# Side-chain changes in a nanobody directed at lamprey BIRC5a

The starting design was a 113-residue nanobody modelled against baculoviral IAP repeat containing 5a (BIRC5a) from lampreys (Petromyzontidae). It sat across an acidic loop and the adjoining helix of the target. All structures and binding effects described here were computed, and none was measured.

Target sequence: TTMEKYTQIGEEFYDLERRRKTYDDRWPFKENCACTPEQMAIAGFLHQPSDLELDAVICFFCFKELDGWEQDDVPLIEHKKHSSDCGFLTRKKEFEDLTVQEFISLETERQKNLLKKVISTKKTEFLHQADAVRRQLEQLHDL

Starting design: EVQLVESGGGVVQPGGSLRLSCVASRITYPLKNMAWYRQTPGNQRDWLATIDDDGLTSYADSVKGRFTVSRDNAKNTVYLQMNSLRPEDTALYYCRDKDNGYWGQGTLVTVSS

This is the structural model for those sequences.
């Protein structure tokens, strides 16, 4: 479900290696490209492949979803382009150098981002359902 | 219509160097995400390097340490400095305006003794 999809993205993904391990053999760009699994993980992205989109990814921090990757797409550049205010991108320290208070502050921001993403996704789903019902009602009134 | 024109290609011996230029003309906007590619006959174009408007660069493993991308925004020009050239670097080299989808015509680089 929508809630399960996003809530499964937990604090373990502050660790680069955990992000890197989300990339399996379905990722189409392995070498001689800008968007290798290593570079994707460095930029904060987790692999979320489906049968329809083998290159779908999501940022663990801001929850921005991207797909349609090309060989020359630099993950950090694309992240900055599509989510310039992301706290992962704008951070002043590496995570290893944070105090407990600084980490709680970042994690609070991440949790706010999670809630915003869930609410936004639910709103979009409801609007699509409403449009589908309206189209079915309009078809029933066609004489 | 925007035109990207590559230049600086030629024939060079192995171990040699060349500097390619990509000049954008008829531009009404600042260049942002620019990339270099190369192509050999019968193959798809291979990405080599990217540079954004902040100067952030990325390189394909096959050219890292040998090729350097740079830019001069006042001249709407992107450069590719190619050092330690090898015969397998022989190809038609293209620049691309990634954000707007434009390609140049290509400039030929031949590395042979």
């Amino acid at each position: 479900t929508t809630m399960e999809k996003y809530t499964q993205i937990g604090e373990e993904f502050y660790d680069l290696e955990r992000r890197r391990k989300t990339y399996d053999d379905r990722w189409p760009f392995k070498e001689n490209c800008a968007c290798t699994p290593e570079q994707m993980a460095i930029a904060g992205f987790l692999h979320q492949p489906s049968d329809l989109e083998l290159d779908a990814v999501i940022c663990f921090f801001c929850f921005k979803e991207l797909d349609g990757w090309e060989q020359d797409d630099v993950p950090l550049i694309e992240h900055k382009k599509h989510s310039s205010d992301c706290g992962f991108l704008t951070r002043k320290k590496e995570f290893e150098d944070l105090t407990v208070q600084e980490f709680i502050s970042l994690e609070t921001e991440r949790q706010k981002n999670l809630l915003k993403k869930v609410i936004s996704t639910k709103k979009t789903e409801f609007l699509h359902q409403a449009d589908a019902v309206r189209r079915q009602l309009e078809q029933l009134h066609d004489l | 219509e925007v035109q990207l024109v590559e230049s600086g290609g030629g024939v060079v011996q192995p171990g040699g160097s060349l500097r390619l230029s990509c000049v954008a003309s008829r531009i009404t906007y600042p260049l942002k995400n620019m990339a270099w590619y190369r192509q050999t006959p019968g193959n798809q174009r291979d990405w080599l390097a990217t540079i954004d408007d902040d100067g952030l660069t990325s390189y394909a493993d096959s050219v890292k340490g040998r090729f350097t991308v740079s830019r001069d925004n006042a001249k709407n020009t992107v450069y590719l400095q190619m050092n330690s050239l090898r015969p397998e670097d022989t190809a038609l080299y293209y620049c691309r305006d990634k954000d707007n989808g434009y390609w140049g015509q290509g400039t030929l680089v031949t590395v042979s003794s």

Residues were numbered sequentially along each chain, without an antibody numbering scheme. At the loop, binder Tyr37, Trp47, Arg96 and Lys98 gathered around target Asp72. In the binder's CDR2, Thr50 and Ser58 lay against target Val74, while Leu56 covered target Leu76 and Ile77. At the helix, binder Asp52 and Asp54 formed salt bridges with target Lys80, as did binder Asp99 with target Lys81. Each candidate was made from, and compared with, the best design so far, termed the template.

## 1. D54Y

The binder with D54Y was predicted to underperform the template. Binder Asp54 had paired with target Lys80, and the candidate could not be placed reliably. A bulky, neutral ring may have been a poor substitute for the small acid.

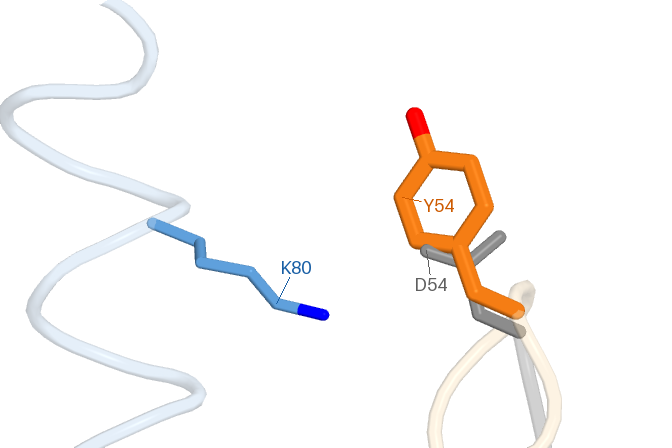
D54Y beside target Lys80, with the old side chain in gray, the new one in orange and the target residue in blue. These views use one predicted model apiece and draw its polar contacts as dashes; only those that persist from model to model count as bonds in the text.

## 2. T50R+D52G+D99L

The combination T50R+D52G+D99L tended to worsen predicted binding. It removed the acids facing target Lys80 and Lys81 and put a long cation where threonine had met target Val74. No dependable pose emerged, and any of these changes could have been responsible.

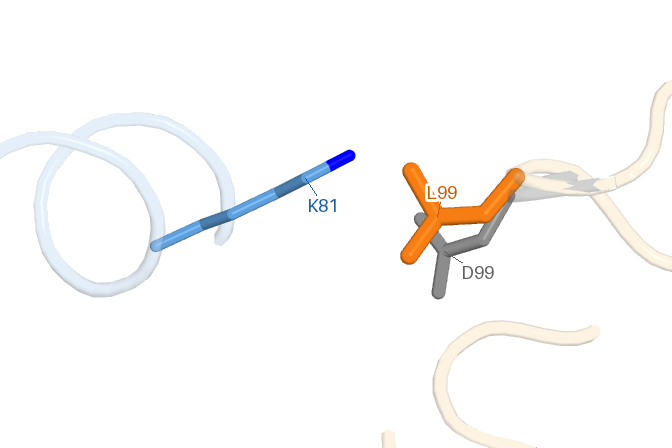
D99L near target Lys81, with the candidate laid onto the template's pose.

## 3. N33A+T50D+D54E

The changes were N33A+T50D+D54E, and the modelled hold on the target was looser. Binder Asn33, in CDR1, had only grazed target Ile77, and Glu54 preserved its predecessor's charge. An acid beside the nonpolar target Val74 was a plausible liability, although the new geometry was uncertain.

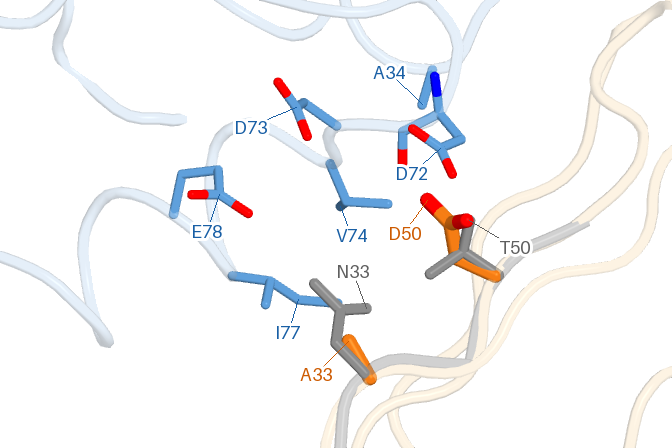
T50D and N33A, overlaid on the template's pose near target Asp72, Val74 and Ile77.

## 4. T50E+L56F+S58R

With T50E+L56F+S58R, the binder likely ranked below the template in predicted binding. The small side chains against target Val74 became long and charged, and the leucine over target Leu76 and Ile77 became aromatic. This patch may have been crowded, but there was no trustworthy pose to show it.

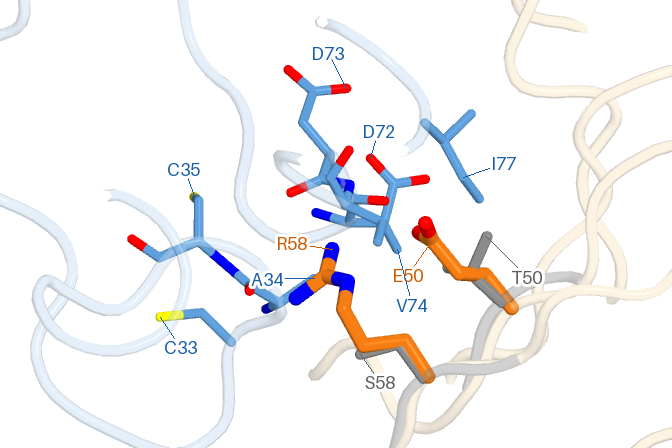
S58R and T50E, overlaid on the template's pose near target Ala34, Asp72 and Val74.

## 5. N33F+K98Y+D99E

The binder with N33F+K98Y+D99E was predicted to roughly match the template, which was retained. In CDR3, Tyr98 gave up the lysine's salt bridges to target Asp72 and Asp73. It instead packed against target Val74 and Ile77 and hydrogen-bonded to the Val74 backbone and target Glu78. Binder Phe33 met target Ile77 and Lys81, while binder Glu99 touched that lysine without a salt bridge. The pose shifted and framework contacts were exchanged, so gains apparently offset losses.

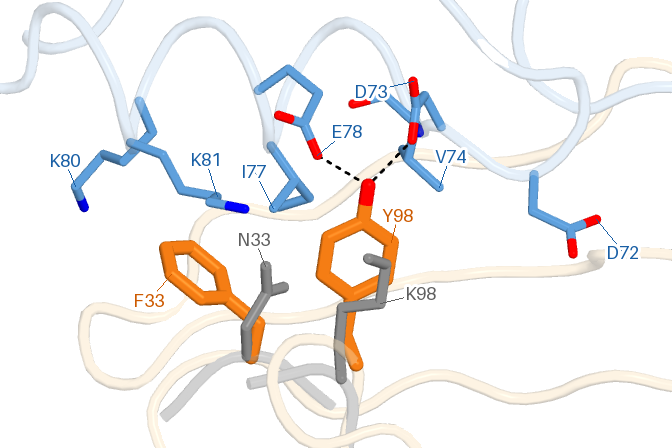
K98Y and N33F near target Asp72, Val74, Ile77, Glu78 and Lys81, with the template laid onto the new pose.

## 6. N33Y+T50H+R96K

Together, N33Y+T50H+R96K tended to weaken computed binding. Lys96 kept the charge that had paired with target Asp72, whereas His50 introduced a ring where threonine had met target Val74. The placement was unresolved, but another setback involving binder Thr50 suggested that its site tolerated replacement poorly.

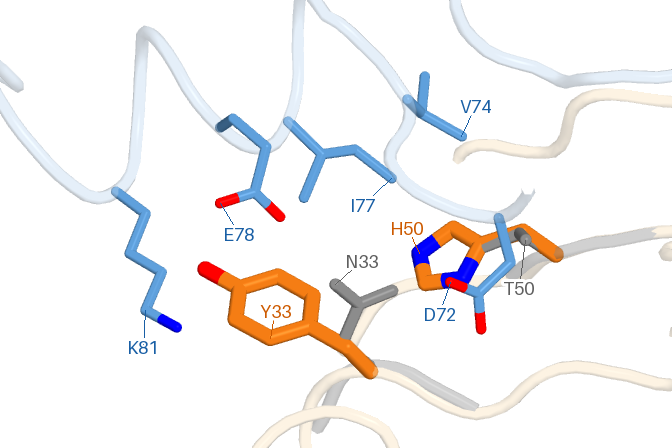
T50H and N33Y, overlaid on the template's pose near target Val74, Ile77 and Glu78.

## 7. M34T

The change M34T tightened the predicted hold, and this candidate became the template. Neither methionine nor threonine at this CDR1 position made lasting contact with the target, so the contacts did not explain the gain. An indirect effect on the loop's shape was possible.

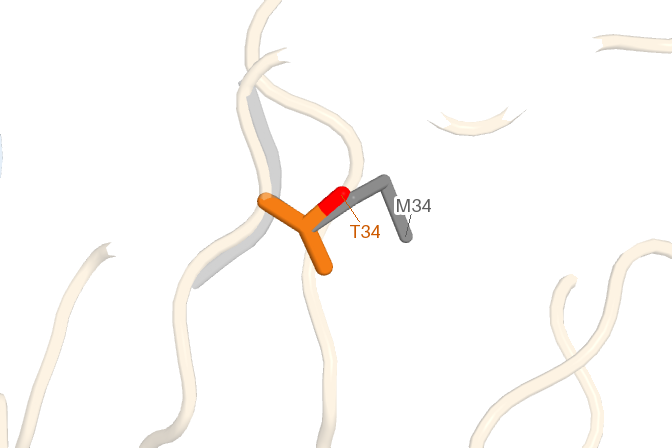
M34T, with no target residue close enough to be drawn.

## 8. N33G+D52N+D54E

With N33G+D52N+D54E, the binder likely ranked alongside the template in modelled binding, and the changes were not kept. Binder Asn52 still rested on target Ile77, but the salt bridges from positions 52 and 54 to target Lys80 disappeared, and binder Gly33 made no persistent contact. New framework contacts with target Gln71 and Asn32 may have compensated.

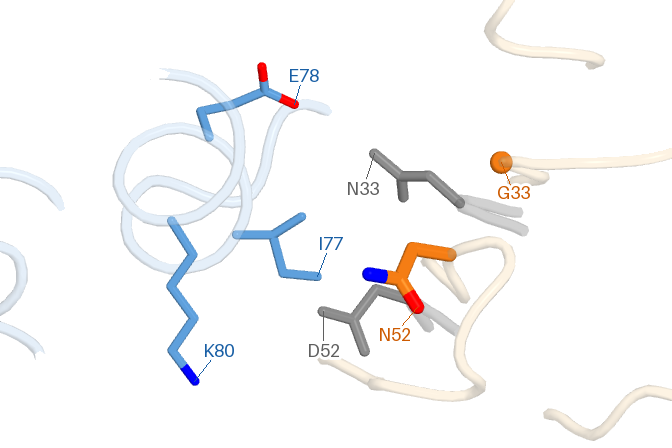
D52N and N33G beside target Ile77, Glu78 and Lys80.

## 9. R96K

The binder with R96K was expected to bind about as well as the template, which stayed in place. Lysine reproduced the arginine's salt bridges to target Glu70 and Asp72, suggesting that either cation could serve this acidic loop.

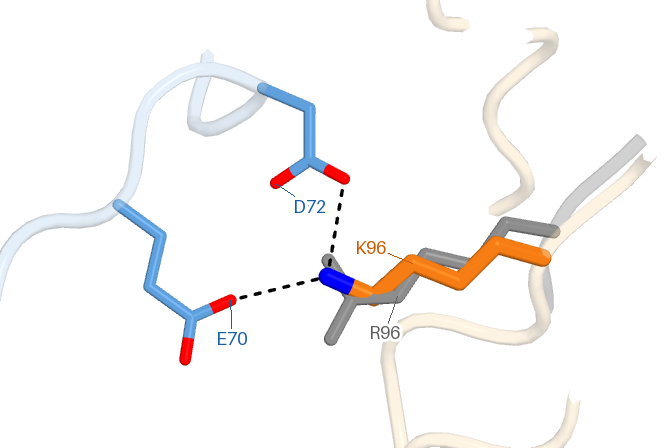
R96K beside target Glu70 and Asp72.

## 10. D52K+D54G+R96K

The set D52K+D54G+R96K worsened predicted binding greatly. No reliable pose was obtained, but R96K alone had been neutral, which pointed toward the CDR2 changes. These removed the acids paired with target Lys80 and introduced a lysine that may have repelled it.

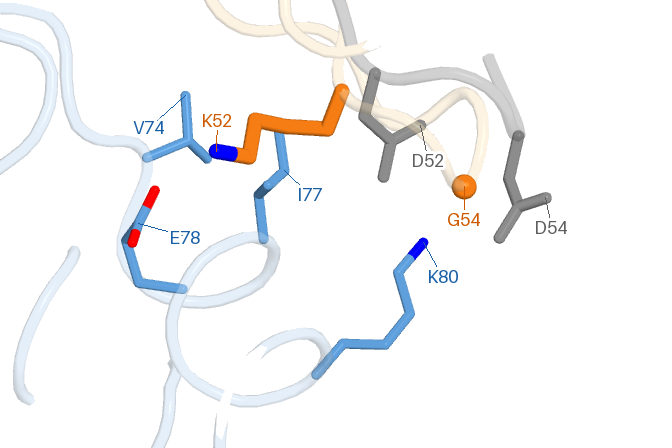
D52K and D54G, overlaid on the template's pose near target Ile77 and Lys80.

## 11. I51L+S58K+R96S

The changes were I51L+S58K+R96S, and the computed hold was far looser. Binder Ile51 had not steadily engaged the target. Serine could not replace the salt bridges from binder Arg96 to target Glu70 and Asp72, and a lysine may have fitted badly beside target Val74. Without a credible pose, both explanations remained inferences.

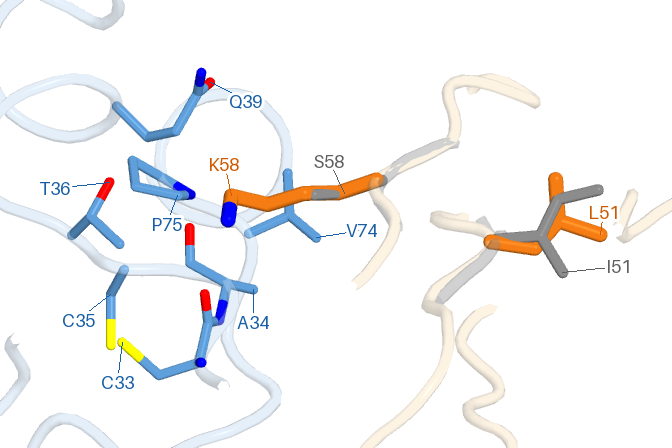
S58K and I51L, overlaid on the template's pose near target Ala34, Val74 and Pro75.

## 12. L56I+S58G+R96K

With L56I+S58G+R96K, the binder ranked far above the template in predicted binding and replaced it. Binder Ile56 packed against target Ile77 and Lys80, where the template's leucine had reached only Ile77. Binder Gly58 merely brushed target Val74, and binder Lys96 preserved the salt bridges to the acidic loop. Since R96K alone had been neutral, the gain probably involved a better fit of the branched isoleucine, room freed by glycine, or both.

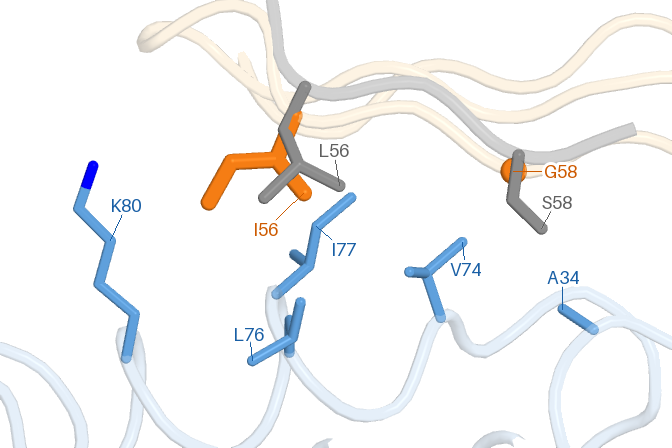
L56I and S58G beside target Val74, Leu76, Ile77 and Lys80.

## 13. G55N

The binder with G55N was predicted to be about equal to the template and was not adopted. Neither residue at this CDR2 position engaged the target consistently, in keeping with the neutral result.

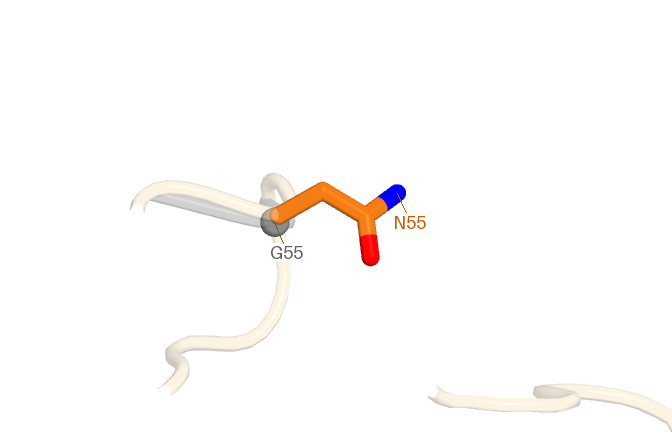
G55N, with no target residue near enough to appear.

## 14. N33G+D54Y+T57K

In combination, N33G+D54Y+T57K made modelled binding much worse. In the template, Asn33 had hydrogen-bonded to target Glu78, Asp54 had paired with target Lys80, and Thr57 had skimmed target Val74. The candidate's placement was uncertain, but losing those polar interactions while adding a ring at position 54 could have accounted for the decline.

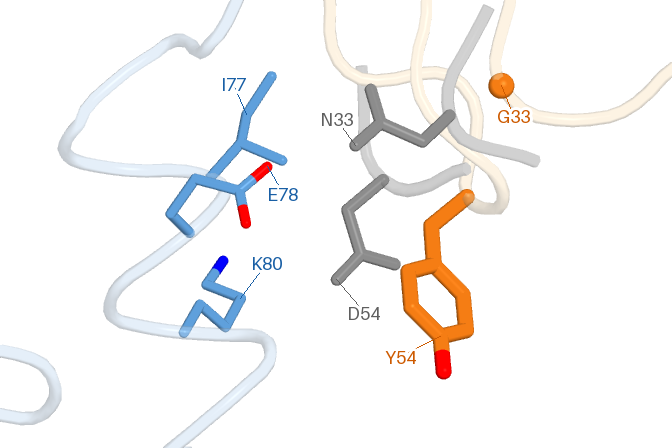
N33G and D54Y beside target Ile77, Glu78 and Lys80.

## 15. T28D+N33H+G55N

The changes T28D+N33H+G55N gave a tighter predicted hold, and all passed into the template. Binder His33 exchanged the asparagine's hydrogen bond to target Glu78 for packing against target Ile77, while binder Asp28 and Asn55 had no stable target contacts. A ring against this nonpolar side chain was a plausible source of the gain, although its effect was not isolated.

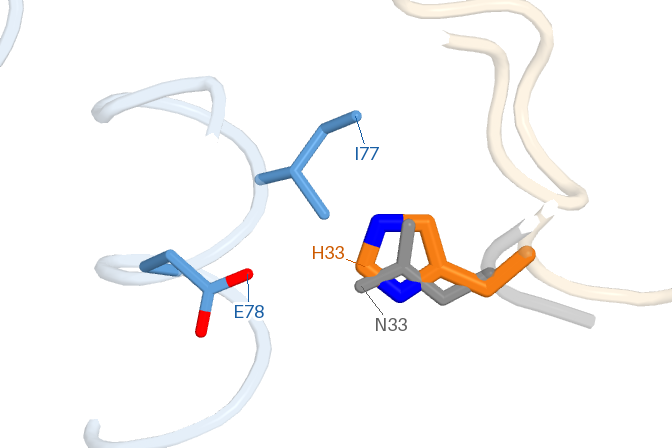
N33H beside target Ile77 and Glu78.

## 16. D54S+I56L+K98Q

With D54S+I56L+K98Q, the binder ranked far below the template in computed binding. Binder Gln98 lost the salt bridges to target Asp72 and Asp73, and binder Ala35 and Thr50 also lost contacts with Asp72. Binder Ser54 offered target Lys80 a hydrogen bond in place of a salt bridge, whereas binder Leu56 kept the isoleucine's partners. Weakened charge pairing seemed the likeliest cause.

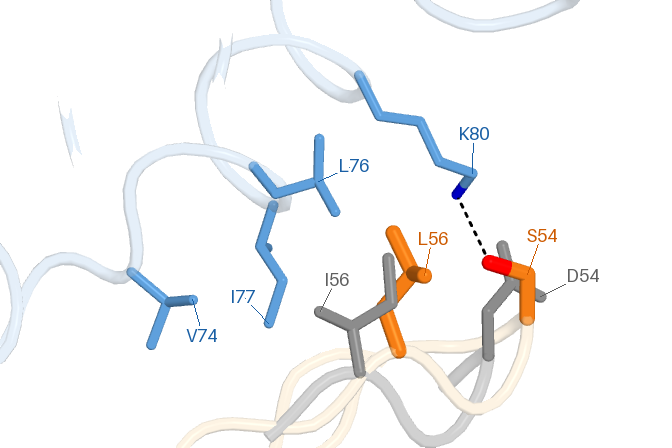
I56L and D54S beside target Ile77 and Lys80.

## The final design and the target's preferences

Candidate 15 was the best design overall, carrying T28D+N33H+M34T+G55N+L56I+S58G+R96K. It was predicted to bind far better than the starting design, and its interface was modelled with confidence.

Final design: EVQLVESGGGVVQPGGSLRLSCVASRIDYPLKHTAWYRQTPGNQRDWLATIDDDNITGYADSVKGRFTVSRDNAKNTVYLQMNSLRPEDTALYYCKDKDNGYWGQGTLVTVSS

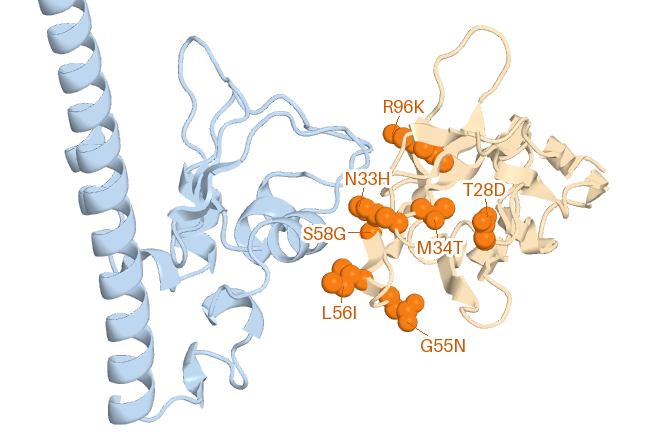
The final complex, with the target in pale blue, the binder in pale orange and side chains that differ from the start as orange spheres.

The predictions favored a binder that complemented both charged regions of the target. The acidic loop of Glu70, Asp72 and Asp73 was best met by cations at binder positions 96 and 98, supported by the framework aromatics Tyr37 and Trp47. Target Lys80 was met by binder Asp52, Asp53 and Asp54. Between these regions, target Val74 and Ile77 suited compact packing from binder Thr50, Ile56 and His33, with glycine at position 58. Binder Thr34 was also favored, despite making no steady contact.

The predictions disfavored tyrosine at binder position 54, as well as combinations that put charged or bulky residues at 50 or long cations at 52 or 58. Candidates that gave up salt bridges kept their predicted binding only where new contacts formed elsewhere.